The target is the copper chaperone PCu(A)C from Acetobacter.

Target sequence: MKRSHFAVLFCAALSCSTYAVPRAWADNQPPLPVLPEQADAQKDITIFDTSLHLAPEGEPATVYFALSNASETAHLLTGVSSPVCQKLVGHHADQESTGGTRVLFTHLALPGNSTLVFPPGGYHLLCFGLSNNVRANQNVQFTFTFMGGSSKTVSIPVQDAGTDAESDHKPD

Starting antibody Fv (VH and VL, each numbered sequentially): VH: EVQLVESGGGLVQPGRSLKLSCLASGSTITGYFMKWIRQAPGKGLEWVASISARFGNTYYADTVKGRFTISRDNARNTLYLQMTSLRSEDTALYYCAANDVYHFVRGIDFWGPGTVVTVSS VL: EIVLTQSPTTMAASPGEKVTLNCLASSSVKYFTWYQQKSGASPKLWIYGASKLASGVPNRFSGSGSGTSYSLAISSMEAEDVATYYCLHDDGETPLTFGAGTKLELK

A model of the two together, with the target as the first chain:
Amino acid sequence: MKRSHFAVLFCAALSCSTYAVPRAWADNQPPLPVLPEQADAQKDITIFDTSLHLAPEGEPATVYFALSNASETAHLLTGVSSPVCQKLVGHHADQESTGGTRVLFTHLALPGNSTLVFPPGGYHLLCFGLSNNVRANQNVQFTFTFMGGSSKTVSIPVQDAGTDAESDHKPD
Amino acid sequence: EVQLVESGGGLVQPGRSLKLSCLASGSTITGYFMKWIRQAPGKGLEWVASISARFGNTYYADTVKGRFTISRDNARNTLYLQMTSLRSEDTALYYCAANDVYHFVRGIDFWGPGTVVTVSS
Amino acid sequence: EIVLTQSPTTMAASPGEKVTLNCLASSSVKYFTWYQQKSGASPKLWIYGASKLASGVPNRFSGSGSGTSYSLAISSMEAEDVATYYCLHDDGETPLTFGAGTKLELK
């Protein structure tokens, strides 16, 4: 339903048409205020410890990364995309995918002064429809988007299928 | 905390090879973004090479690319720097250094004492 | 590639003087740290996140800045503050970039 704001026609002359009915409400809201701390979120967020792991034909590639927020301001990751992936979907290695898991990286909170590490045995992204020209030892571009409208593009190195990094070990 | 101790430095002639080691103790090196950083006599700090924590991706400064290889042996908790085609400008104190992946915001918070490499005729 | 330019190259200060060291980045940076290196010792993490003191750093030290311009200040110089100070940009991607250092001496 489209919202419209309309003033009643005030006409002193009898030549004004009585068919000047309320028009559909015009959306004349002022622009939403820009939140300065969110407009440049990409300056505060680092994407690091990245890898794209190739998979056997017919299976999606797996994308790993860590996120760090160096500022006091919390941020929100709103999406991840790549020209080499037809679809990027959240996944957990040991759990059935739920709707929440699949969209995890579309609304992920990034607390101030924090680092989020996603081990291979946990949450990660699946890249469906990986471009057939992507090979090991190349880099592919991934774009991370944030609340406030900023984004950051990083180069992610490609590794061969079947090599698992060690996971789940916490620093002592 | 991780503790880092370098070894393998020495005096070598130009064009020769040398392999540096960095033994880590107290924690596993796969929790750290490991680095070699060097300092020529009387000069500043220069990054040489890095290896990423979980996936072992390698990165090199342009001045050493093609000549140096960073690697690690996770079972021995040891980082390596294989140096080849050494030049006099490679003369430096070589530090092993680390960023804790879980506290990445803190930067490079662990450093070894360094090992000296001298490249001279 | 980001270049960090530190100024001054060398500075001398008397005990009790205020000291300010500067680091200018060629473009906006995200992870900005300061390291203190005393003669004959390994570098130590000193200030991280532009303004946060590492463990054991005296409160007379402070860090400030954002974007391309960063500073390290000492409110009252002490003899133990004699060292070379390096700024660093390290975002977990390559290359890492150190400034050339500022040598702080006692007058």

All structures and binding effects described here are computed, and experiments would be needed to confirm them.

VH T30→S, in CDR-H1, is predicted to weaken binding relative to the starting design. The mutation removes a methyl group and keeps the hydroxyl, but neither design can be placed reliably on the target, so contacts offer no explanation.

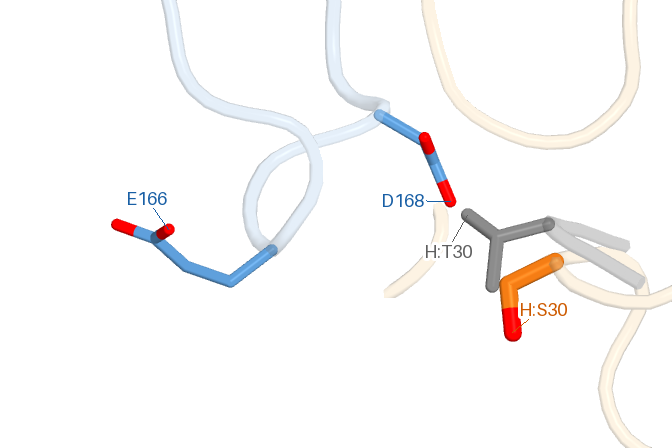
VH T30→S is shown with target E166 and D168, with the old side chain in gray, the new one in orange and target residues in blue. Only one of the repeated predictions is pictured each time, with dashes for its possible hydrogen bonds; only those that persist from model to model count as bonds in the text.

VH R54→F, in CDR-H2, is strongly favored by the calculation and is carried forward. The previously uncertain complex takes on a defined arrangement, in which F54 lies against target D49, V117 and P119 and its backbone hydrogen-bonds to D49. An aromatic ring probably suits the nonpolar valine and proline better than a charged arginine does.

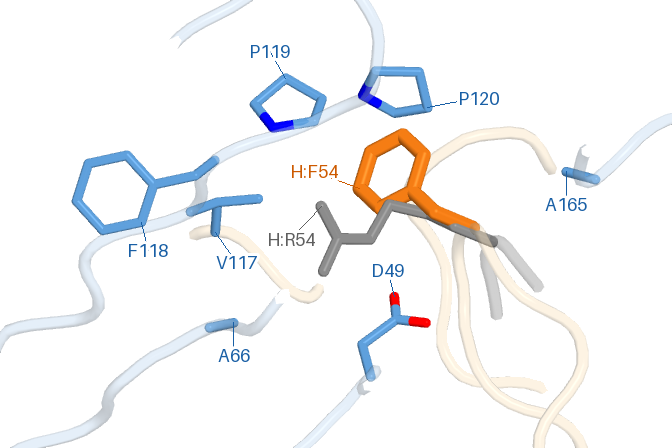
VH R54→F is shown with target residues including D49, V117 and P119.

VH N57→R, also in CDR-H2, is disfavored relative to the best design so far. A hydrogen bond to the backbone of target T50 gives way to contact with target P157. VH S52 also loses its packing against target D49, and VL D91 its backbone hydrogen bond to target T46, suggesting that the short amide fits better.

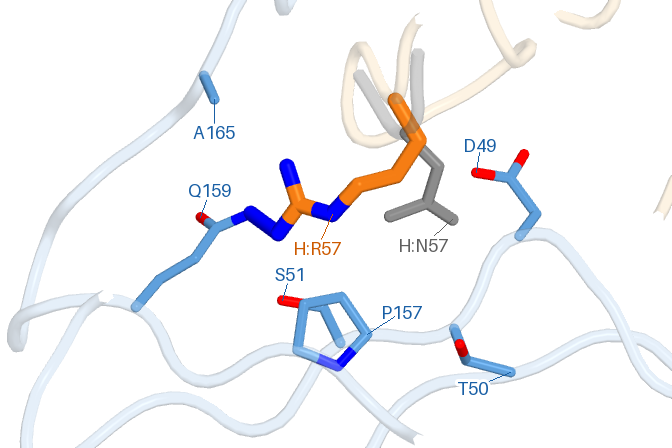
VH N57→R is shown with target residues including D49, T50 and P157.

VH F104→Y, in CDR-H3, is predicted to strengthen binding and is kept. The phenylalanine rests against target F48, whereas the tyrosine in this variant only grazes target S68 and T115. Its hydroxyl may suit these polar neighbors, although the gain could be indirect, since VL K30 acquires a hydrogen bond to target T46.

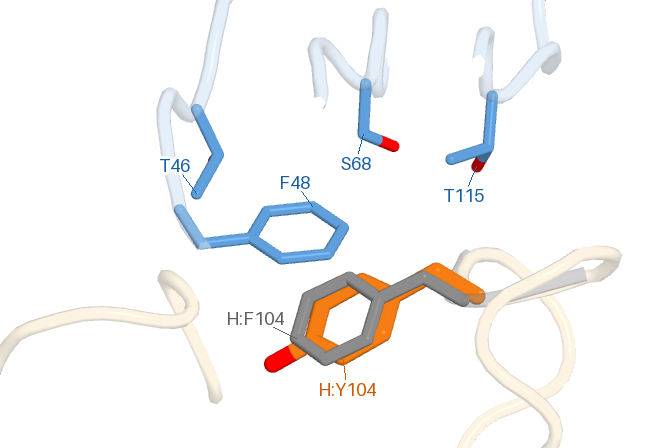
VH F104→Y is shown with target T46, F48, S68 and T115.

VL D91→W, in CDR-L3, weakens predicted binding. The aspartate's backbone hydrogen bond to target T46 disappears, and the bulky tryptophan makes only marginal contact there. A new bond from the VH F55 backbone to target Q159 apparently does not compensate.

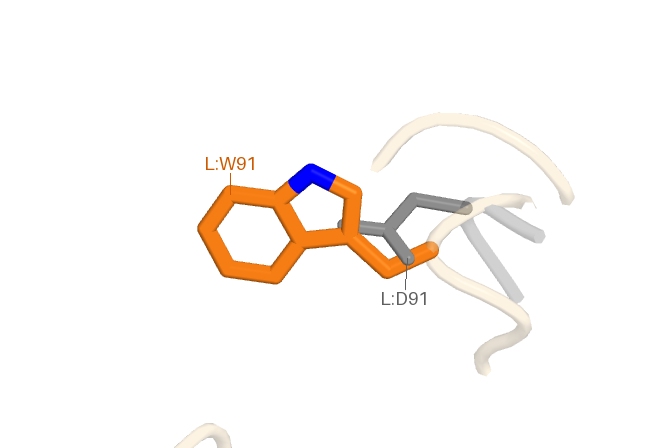
VL D91→W is shown with no target residue near enough to draw.

VH R106→K, in CDR-H3, leaves predicted binding essentially unchanged and is not adopted. Both side chains are positively charged, and neither makes lasting contact with the target.

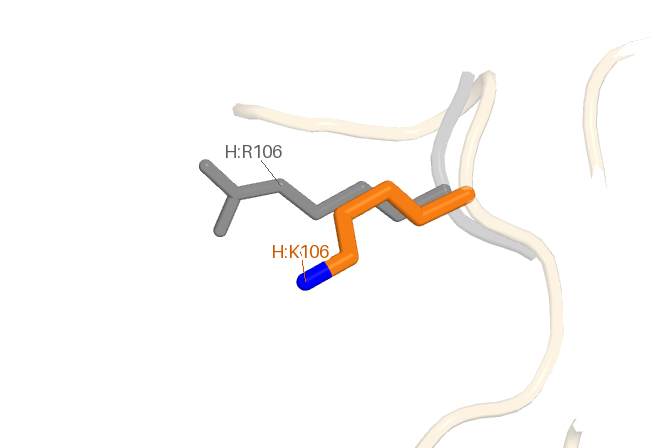
VH R106→K is shown with no target residue near enough to draw.

VH A53→F, in CDR-H2, is favored and becomes part of the best design so far. Alanine offers only a backbone hydrogen bond to target D49; phenylalanine keeps it and nestles against target F48, D49, A66 and V117. Covering this largely nonpolar patch seems to outweigh the packing lost by VH F54, F55 and V101 against target D49, A165 and F48, respectively.

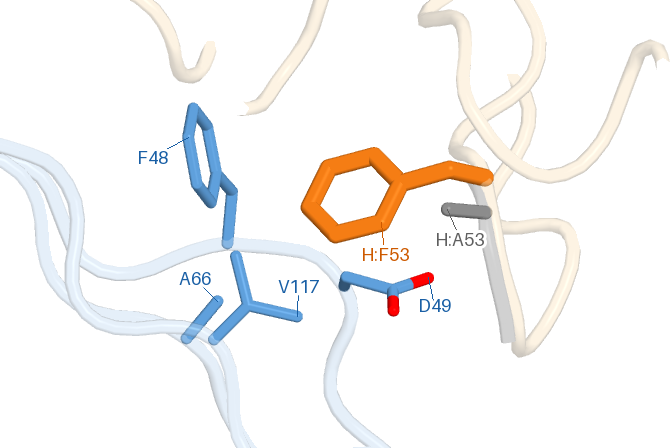
VH A53→F is shown with target F48, D49, A66 and V117.

VH F53→L is predicted to weaken binding greatly. The variant has no reliable placement on the target, so its contacts are unknown. Leucine is also hydrophobic, which suggests that the size or flat shape of the ring matters at this patch.

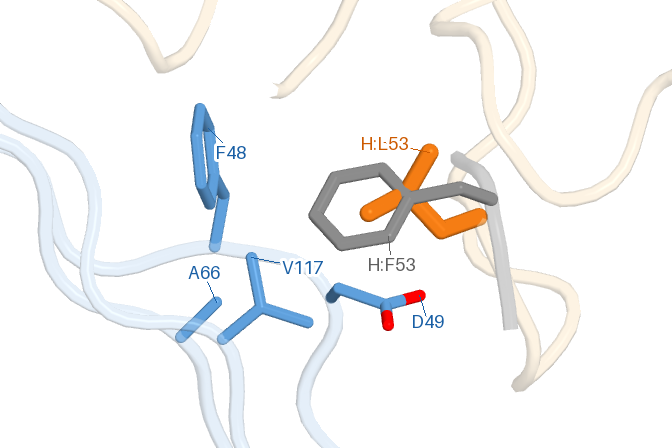
VH F53→L is overlaid on the earlier design's pose, with target F48, D49, A66 and V117.

VL G92→I, in CDR-L3, is disfavored by the calculation. Isoleucine presses against target T46 and F48, which glycine only brushes. However, VH F53 loses its backbone hydrogen bond to target D49, VH Y104 the packing it now has against target F48, and VL K30 its packing against target D44. The added bulk may displace neighboring loops.

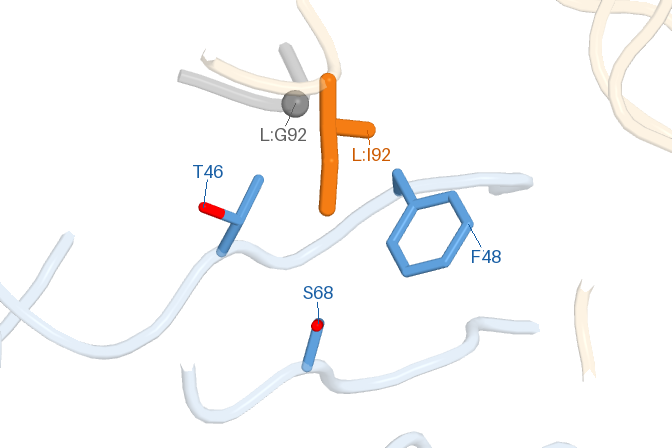
VL G92→I is shown with target T46, F48 and S68.

With VH F53→D, predicted binding falls sharply. The ring's packing and the backbone hydrogen bond vanish, and a negative charge now sits near target D49. Repulsion probably compounds the loss of nonpolar contact.

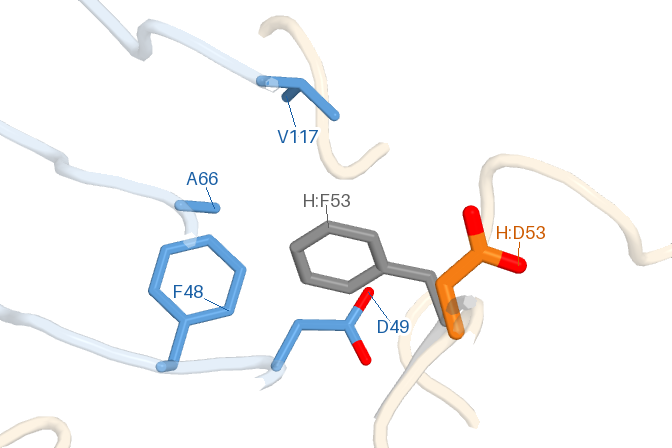
VH F53→D is shown with target F48, D49, A66 and V117.

VH T30→Q makes no appreciable difference in the calculation, and threonine stays. Neither residue engages the target consistently, so the longer amide has no evident partner.

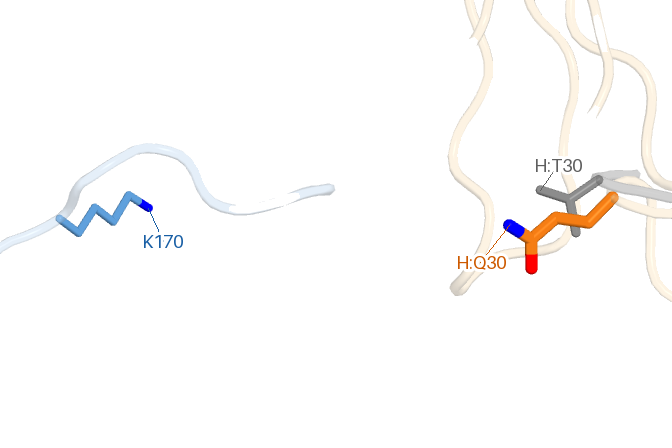
VH T30→Q is shown with target K170.

VH V101→L, in CDR-H3, is strongly disfavored. Valine's backbone hydrogen bond to target T115 is replaced by leucine packing against target V117. Meanwhile VH F33 loses its packing against target F48, and VH F53 loses both its hydrogen bond to target D49 and its packing against A66. The larger side chain may crowd F53, which also uses target V117.

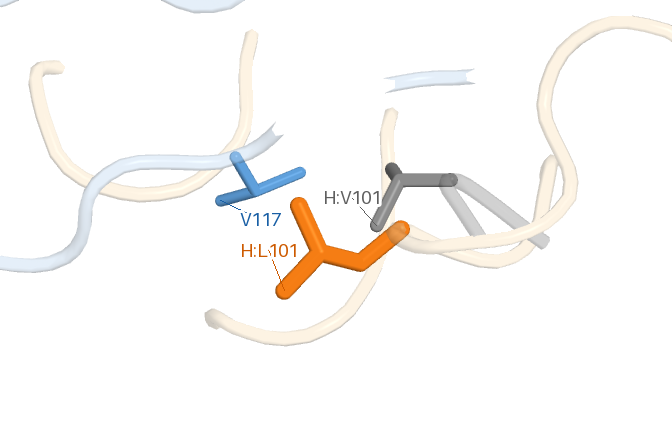
VH V101→L is shown with target V117.

VL K30→E, in CDR-L1, is predicted to weaken binding greatly and leaves no dependable model of the complex. The lysine lies against target D44 and A70 and hydrogen-bonds to T46 and the I45 backbone. Although glutamate would remove a like-charge pairing with target K152, it probably cannot reproduce those bonds and may be repelled by D44.

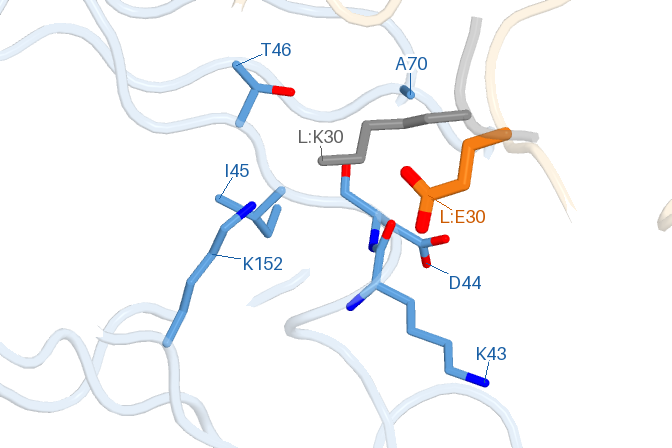
VL K30→E is overlaid on the earlier design's pose, with target residues including D44, I45, T46 and K152.

VH F53→I is heavily disfavored by the calculation. As with leucine, no trustworthy binding arrangement emerges. A branched aliphatic side chain again appears unable to replace the ring against target F48, A66 and V117.

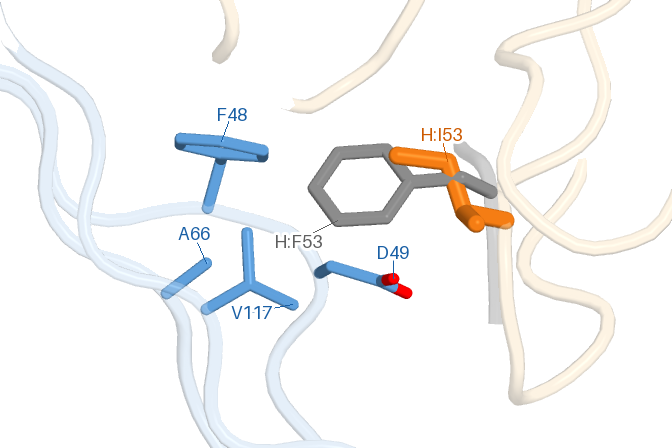
VH F53→I is shown with target F48, D49, A66 and V117.

VL E93→P, in CDR-L3, is roughly neutral for predicted binding and is not kept. Glutamate contacts target T46, hydrogen-bonds to the I47 backbone and forms a salt bridge with K152. Proline instead rests against target F48, while VL Y31 gains packing and a hydrogen bond with target T46. These gains and losses may cancel.

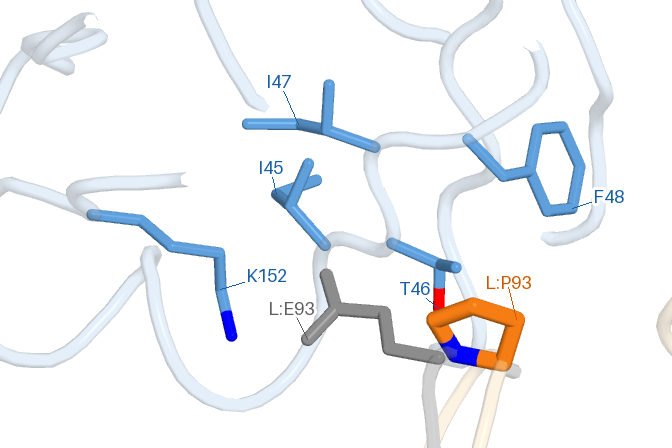
VL E93→P is shown with target residues including T46, I47, F48 and K152.

VH V101→A is predicted to strengthen binding and is retained. Alanine gives up the backbone hydrogen bond to target T115 and only skims T115 and V117, while VL Y31 gains a hydrogen bond to target T46. The disfavored leucine variant shows the same exchange of bonds, so that alone cannot explain the gain. Size fits both results better: a smaller residue may leave room for the surrounding aromatic side chains.

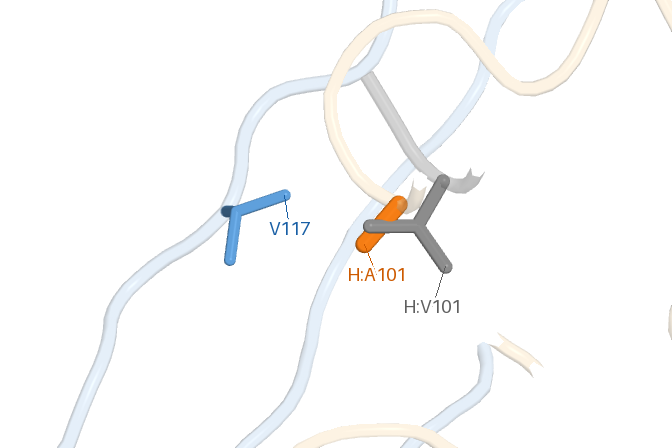
VH V101→A is shown with target V117.

The best design overall carries VH A53→F + R54→F + V101→A + F104→Y, with VL unchanged. It is predicted to bind far more strongly than the starting design, through a confidently modelled interface.

Final sequence: VH: EVQLVESGGGLVQPGRSLKLSCLASGSTITGYFMKWIRQAPGKGLEWVASISFFFGNTYYADTVKGRFTISRDNARNTLYLQMTSLRSEDTALYYCAANDAYHYVRGIDFWGPGTVVTVSS VL: EIVLTQSPTTMAASPGEKVTLNCLASSSVKYFTWYQQKSGASPKLWIYGASKLASGVPNRFSGSGSGTSYSLAISSMEAEDVATYYCLHDDGETPLTFGAGTKLELK

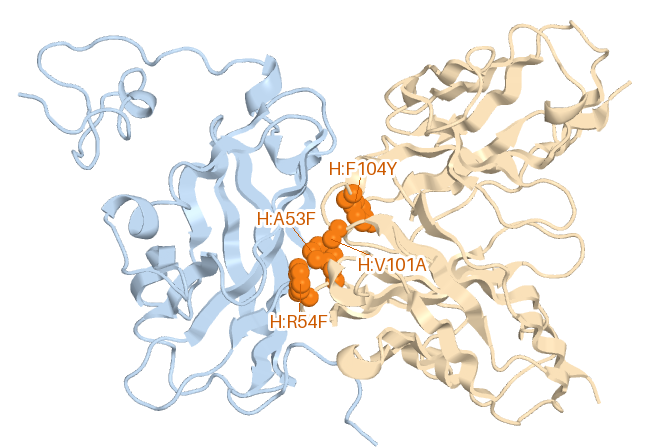
The final complex is shown with the target in pale blue, the binder in pale orange and the side chains that differ from the start as orange spheres.

For this target, the predictions favor an aromatic CDR-H2 gathered around target D49. VH F53 covers target F48, A66 and V117, VH F54 meets V117, P119 and P120, and the untested VH F55 reaches target H53 and Y64. All three backbones hydrogen-bond to target D49, supported by the short polar residues VH S52 and N57. In CDR-H3, the calculation prefers a small residue at VH 101 and tyrosine at VH 104, which in the final model lies against target F48 and T115. On VL, it favors keeping lysine at 30, which joins Y31 and the D91 backbone in hydrogen-bonding to target T46. Salt bridges from VH R72 to target D168 and from VL K52 to target E72 extend the modelled interface but are untested.

The predictions argue against aliphatic or acidic replacements for VH F53, arginine at VH 54 or 57, charge reversal at VL 30, and added bulk at VH 101, VL 91 or VL 92. A new contact tends not to be favored when it costs the hydrogen bonds to target D49 or T46.